Scientist: The target is an ANTAR domain-containing protein from Arthrobacter: MRGSIMETYPFVDAGMWELKYQELLLRFEQERAKVGQLYEALASRDVIGQAKGVLMERHRLDADSAFQLLMLASSRTNLKLHEVARKLVTTGVLVAPEP

The starting nanobody, numbered sequentially along its chain, is: QVQLVESGGGLVQAEGSLRLSCLVSGDTSSFIYLGWYRQAPGKQREFVARILSSGSLEYADSVRGRFTISKDNSKKTLYLQMGSLQPEDTAVYYCRLLGLYDYWGQGTQVTVSS

The two are predicted to dock like this:
Amino acid sequence: MRGSIMETYPFVDAGMWELKYQELLLRFEQERAKVGQLYEALASRDVIGQAKGVLMERHRLDADSAFQLLMLASSRTNLKLHEVARKLVTTGVLVAPEP
Amino acid sequence: QVQLVESGGGLVQAEGSLRLSCLVSGDTSSFIYLGWYRQAPGKQREFVARILSSGSLEYADSVRGRFTISKDNSKKTLYLQMGSLQPEDTAVYYCRLLGLYDYWGQGTQVTVSS
């Protein structure tokens, strides 16, 4: 008589697998976020370097003076340095408040 | 706003000396450099000398050892002391302040006769 001894599948509790799956997803998202943060930091440093190069050529400045000019623009517009740099690289315009 | 007014230009004999002044008025609380440029007829404007906000001095090779740039903060005046003048130094000399904005004076004529 097979019906009463029906083969019960040896299986792990579905709730336990769901918990392990959610734990793995969380760890994956944490690592993905960490990698994303590192790429954002690298991109920001890169675009600032590009903007310095633009100002160095435009105004015959050394790197320190070009950086000072970006910092001045950032301070006077209340924009983050990488935002000022990105706008300069993409538009050719160094942002500034009205004179 | 910033205004720059040059003075002290004129006619001088070769090997002579001349001092240019640039009166700087307005908000000068932030700048990258103050400097002198010159333009001879038919030529592009060229760098002469500048003072960086750090206090460092820079000179074009053609004037190094002959010209001295300085400033007097109490008088808000930038100076260019020009010595051993030659006919090729003949030009209109311009004062420049570079910051977030790029300010130029009206220029002063320097003529060096042989």

Colleague: None of these binders has been made or tested, so every structure and outcome here is a prediction.

Scientist: The first step is L100Y, in the binder's CDR3. What does the leucine touch, and how does tyrosine do?

Colleague: L100 rests against target L72, A73, R76 and A96. With tyrosine, predicted affinity falls sharply. No reliable pose emerges, perhaps because the ring is too bulky for this spot between a target helix and loop.

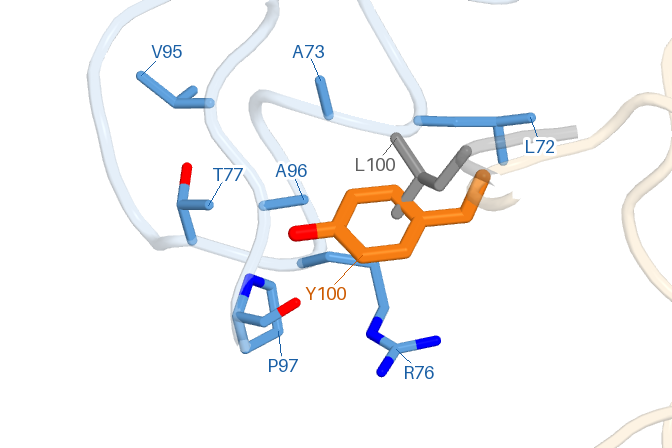
L100Y beside target L72, A73, R76 and A96, with the old side chain gray, the new one orange and the target's residues blue. The close-ups each come from a single predicted structure, whose polar contacts are dashed; the text counts only contacts that most of the models share.

Scientist: What about R96K/L98Y/L100I, all in CDR3?

Colleague: Besides L100, this replaces R96, which grazes target H59, and L98, which lies against that histidine. The variant underperforms in silico. K96 has no steady partner, Y98 adds target L69, and I100 keeps leucine's neighbors. Elsewhere, binder I32 and S54 gain contacts, while S30 loses its hydrogen bond to target R76. No single cause stands out.

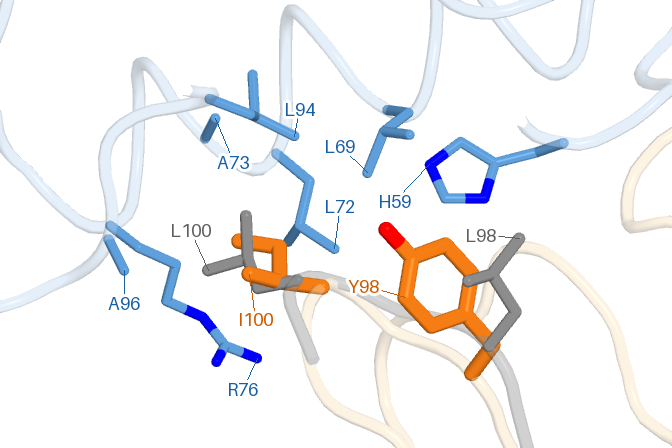
L100I and L98Y, with target H59, L69, L72 and R76.

Scientist: And L52I/G99P/L100P?

Colleague: L52, in CDR2, only brushes target S65, G99 in CDR3 brushes target L69, and L100 fills its helix-side site. The predicted effect is strongly negative, with no dependable pose. Adjacent prolines restrict the backbone and may distort CDR3.

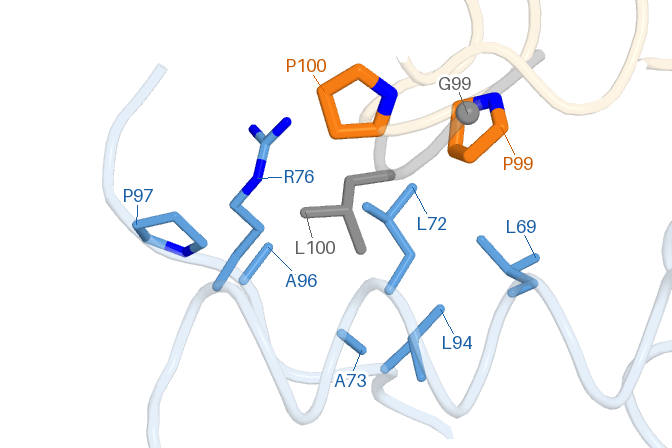
L100P and G99P laid onto the earlier design's pose, near target L69, L72 and R76.

Scientist: How does R50K/L98H/G99Y fare?

Colleague: R50, in CDR2, hydrogen bonds to the backbone of target R60, while L98 and G99 meet target H59 and L69. Predicted affinity drops steeply, and again the binder has no convincing placement. The new rings could crowd CDR3, but that is a guess.

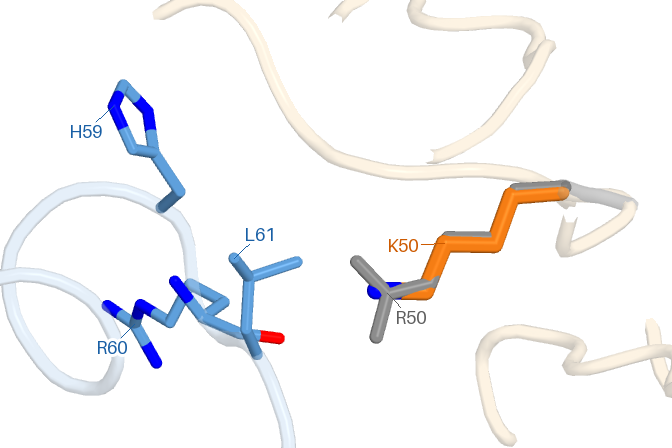
R50K laid onto the earlier design's pose, beside target H59, R60 and L61.

Scientist: Next is I32V/G99D, pairing CDR1 with CDR3.

Colleague: I32 nestles against target L61, Q68 and L69, and G99 has just its light touch on that last leucine. The predicted effect is negative. D99 forms a salt bridge with target R76, but V32 no longer reaches Q68, and binder S30 leaves target L72. The charge pair may not repay the lost packing.

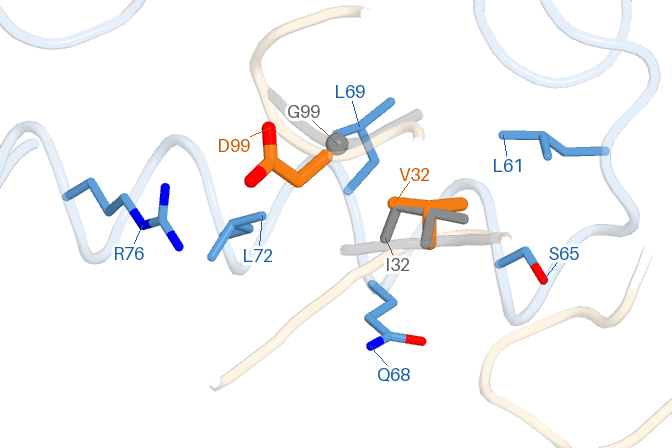
I32V and G99D, with target L61, Q68, L69 and R76.

Scientist: What does S30N do alone?

Colleague: S30, in CDR1, sits against target L72 and hydrogen bonds to target R76. Predicted affinity is essentially unchanged. Asparagine keeps the packing without the hydrogen bond, suggesting that this bond is worth little. The starting design remains the baseline.

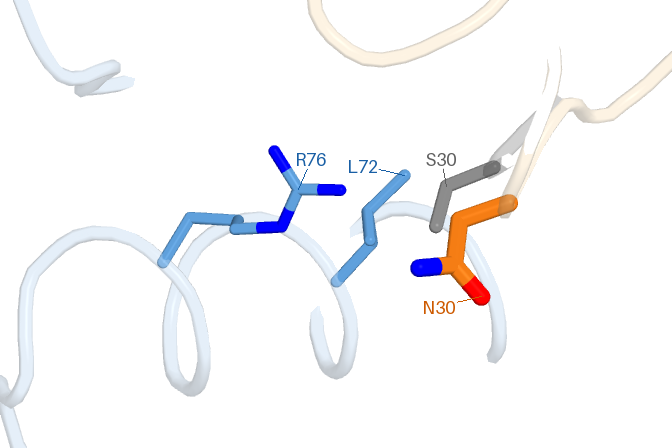
S30N beside target L72 and R76.

Scientist: Then L52M/S56R/G99T?

Colleague: L52 and G99 skim target S65 and L69, and S56, in CDR2, has no steady partner. This variant outperforms in silico and becomes the baseline. R56 forms a salt bridge with target D62, M52 lightly touches target L61 as well as S65, and T99 still skims L69. The charge pair and methionine's longer reach are plausible contributors, though this step cannot separate them.

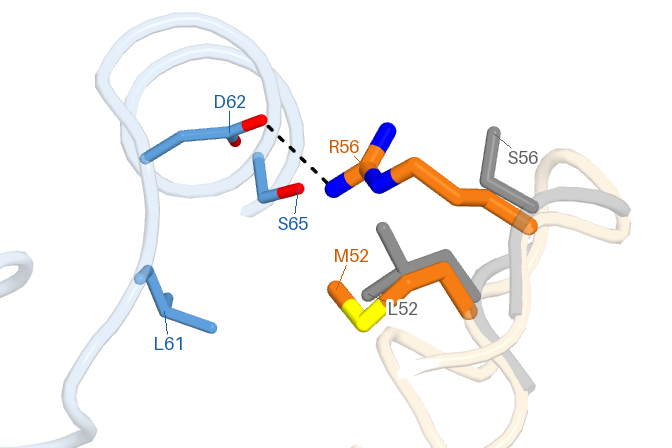
L52M and S56R, with target L61, D62 and S65.

Scientist: On that baseline, what happens with S29I/S30D/Y101S?

Colleague: In CDR1, S29 grazes target R76, and S30 contacts target L72 and R76. Y101, in CDR3, lies on target A96 and P99 and hydrogen bonds to the backbone of target P97. Predicted affinity falls. D30 gains a salt bridge with R76, but I29 and S101 have no lasting contacts, and binder L100 loses A96. Releasing the target's C-terminal tail probably costs more than the bridge returns.

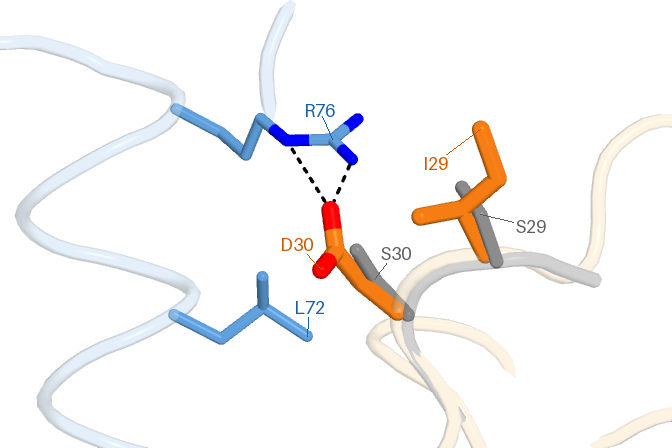
S30D and S29I near target L72 and R76.

Scientist: S30N/M52L/R56S restores two starting residues. What follows?

Colleague: It replaces S30 by target L72 and R76, M52 by target L61 and S65, and R56, the partner of target D62. The design underperforms in silico. N30 keeps only L72, while L52 and S56 make no steady contact. Since S30N was neutral earlier and T99 stays, the CDR2 pair likely supplied at least part of the previous gain.

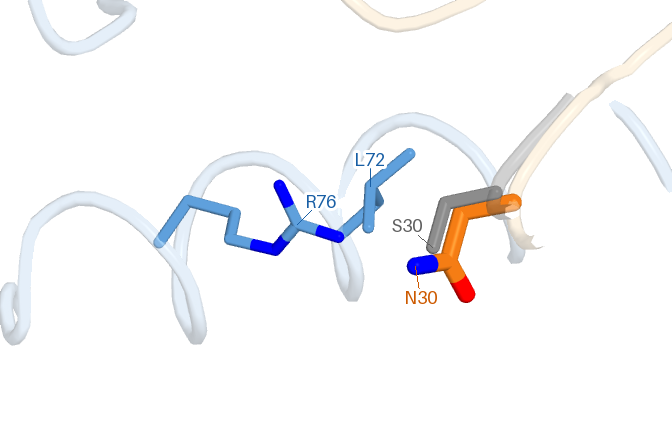
S30N with target L72 and R76.

Scientist: And L100I/Y101G?

Colleague: L100 bridges the target's helix and its A96, and Y101 holds the tail from A96 to P99. The predicted effect is negative. I100 retains leucine's contacts and adds target P97, but G101 has none to speak of. The missing aromatic ring is the likelier cause, although isoleucine could share the blame.

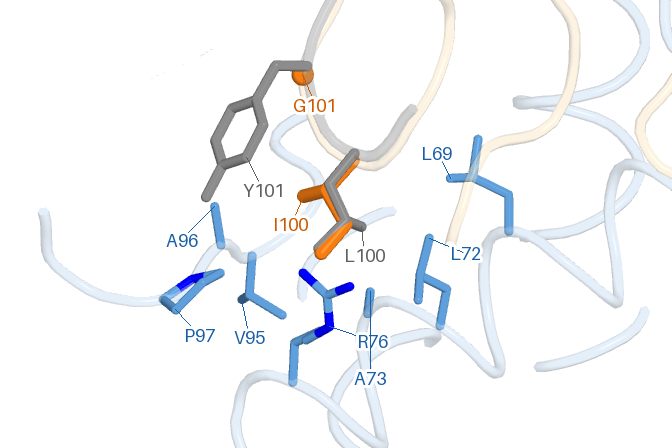
L100I and Y101G, with target L72, R76, A96 and P97.

Scientist: What about R50K/L100A?

Colleague: In this baseline R50 hydrogen bonds to the backbone of both target H59 and R60, and L100 has its usual site. Predicted affinity declines. K50 bonds only to R60, and A100 keeps only target L72 and A73. Binder Y33 and F47 gain contacts, but Y101 trades its hold on the tail for target V95. Alanine may be too small to keep CDR3 seated.

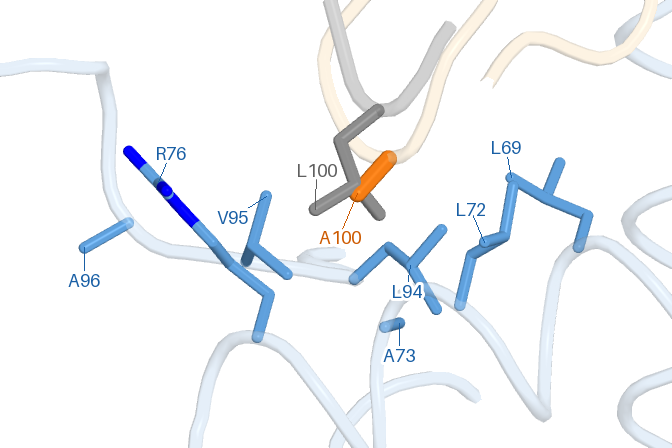
L100A near target L72, A73, R76 and A96.

Scientist: How does S53D/L100M/Y101R compare?

Colleague: S53, in CDR2, hydrogen bonds to target Q68, while L100 and Y101 cover the helix and tail. The variant underperforms badly in silico. Yet D53 keeps its bond, M100 adds target P97, and R101 holds target A96 and P97, losing only P99. These contacts don't explain so large a drop.

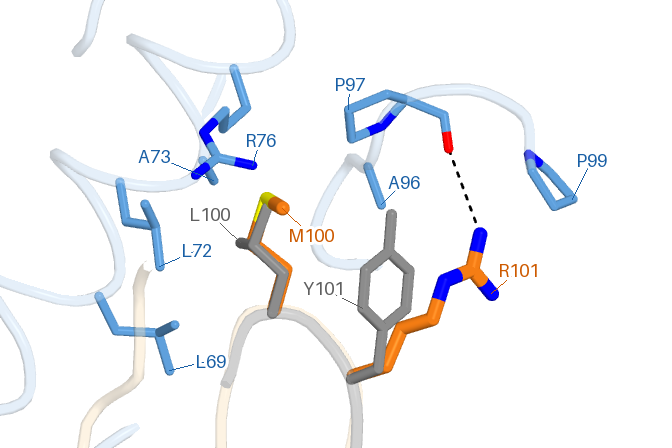
L100M and Y101R, with target L72, R76, A96, P97 and P99.

Scientist: And S30A/S53E/L98V?

Colleague: S30 and S53 hydrogen bond to target R76 and Q68, respectively, and L98 now packs against target H59 and L61. The predicted effect is heavily negative. A30 keeps only target L72, E53 has no steady partner, V98 just grazes H59, and binder I32 loses Q68. Valine may be too short. Both acids at 53 also appear in large losses, though neither comes alone.

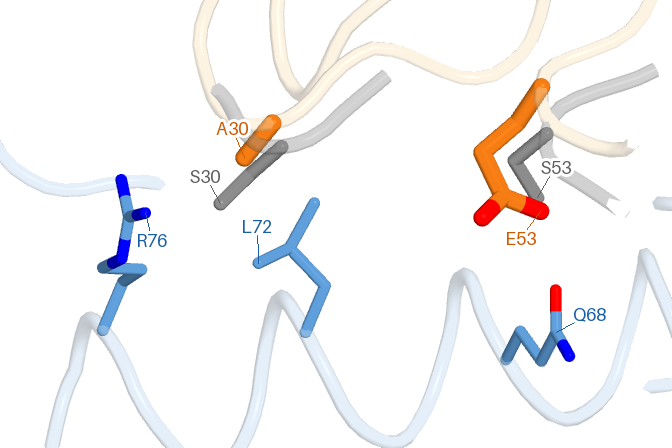
S30A and S53E, with target Q68, L72 and R76.

Scientist: What comes of Y33F/R50A?

Colleague: Y33, in CDR1, leans on target L61, and R50 bonds to the backbone of target H59 and R60. Predicted affinity rises, making this the baseline. F33 keeps L61, while A50 has no steady contact and binder R56 loses its salt bridge. However, binder I32 now packs against target S65, framework F47 against R60, and M52 against L61. Removing a hydroxyl and a long charged side chain may let these surfaces settle closer, though neither edit is isolated.

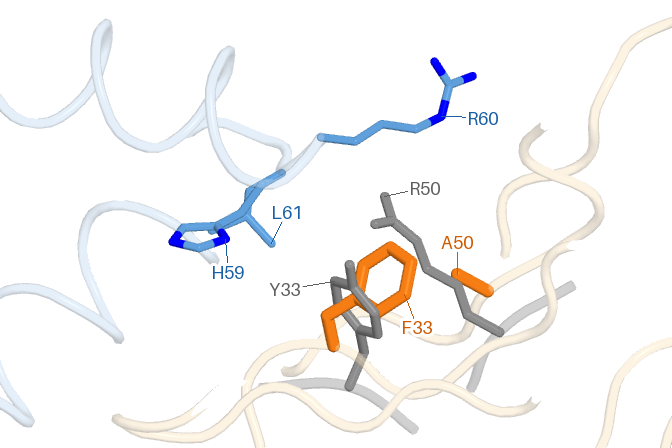
Y33F and R50A beside target H59, R60 and L61.

Scientist: What about T28I, in CDR1?

Colleague: T28 has no steady contact with the target. The predicted effect is positive, and the edit joins the baseline. I28 makes no steady contact either. Binder S53 gains a backbone hydrogen bond to target S65, and S30 lets go of target L72 and R76. The benefit seems indirect, perhaps through the shape of CDR1.

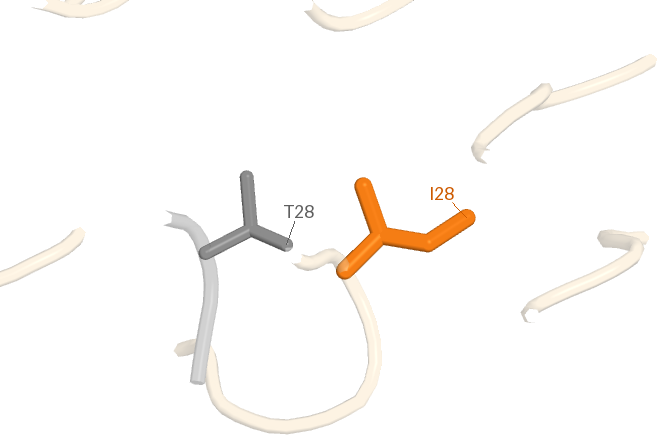
T28I, with the old binder laid onto the new pose and no target residue close enough to draw.

Scientist: And R96Q?

Colleague: Binder R96 by now packs against target H59 and hydrogen bonds to both its side chain and backbone. Predicted affinity falls. Q96 makes no steady contact, even though binder S30, F33 and S54 gain contacts and E58 no longer sits near the like charge of target D62. Arginine's reach and hydrogen-bonding tip probably matter here.

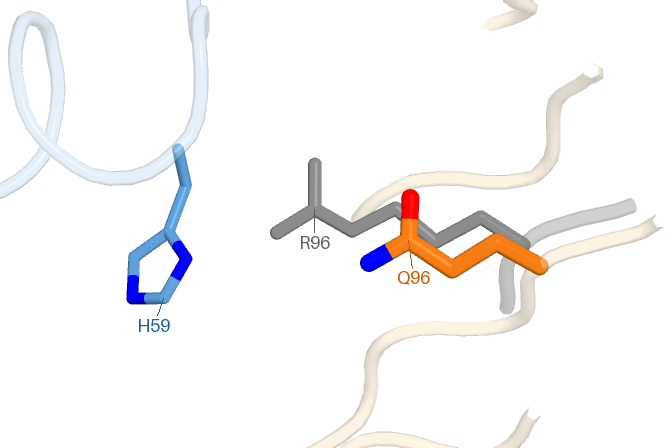
R96Q beside target H59.

Scientist: Which design is best overall?

Colleague: The one carrying T28I/Y33F/R50A/L52M/S56R/G99T. It far outperforms the start in silico, with a confidently modelled interface: QVQLVESGGGLVQAEGSLRLSCLVSGDISSFIFLGWYRQAPGKQREFVAAIMSSGRLEYADSVRGRFTISKDNSKKTLYLQMGSLQPEDTAVYYCRLLTLYDYWGQGTQVTVSS

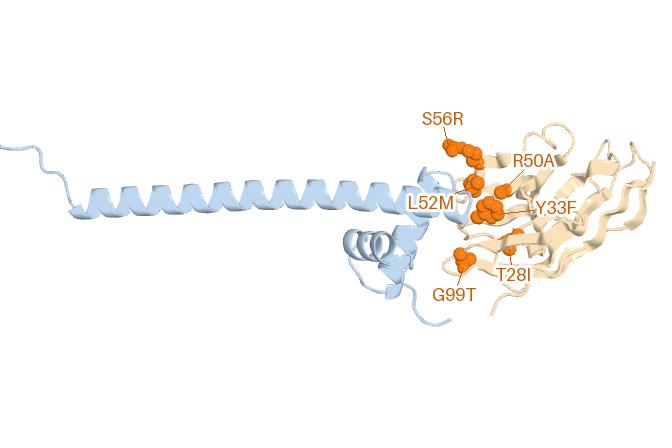
The whole final complex, with the target pale blue, the binder pale orange and the side chains that differ from the start as orange spheres.

Scientist: So what does this target want from a binder?

Colleague: The predictions favor hydrophobic cover for target L61, supplied by binder I32, F33, M52 and L98, with I32 also reaching target L69 and F47 resting on target R60. They favor arginine at binder 96 for target H59, and serine at 53 for target S65. Leucine at 100 suits the patch around target L72, A73 and R76, and tyrosine at 101 holds the tail at target P97 and P99. Isoleucine at 28 helps without touching the target, and alanine at 50 does well alongside F33.

They disfavor tyrosine at 100 and glutamine at 96. Less certainly, since these edits come in groups, they argue against prolines at 99 and 100, acids at 53, and smaller residues at 32, 98, 100 or 101. Above all, avoid giving up packing for a salt bridge: both designs that gain one to target R76 underperform in silico, and the best design does without the one to target D62.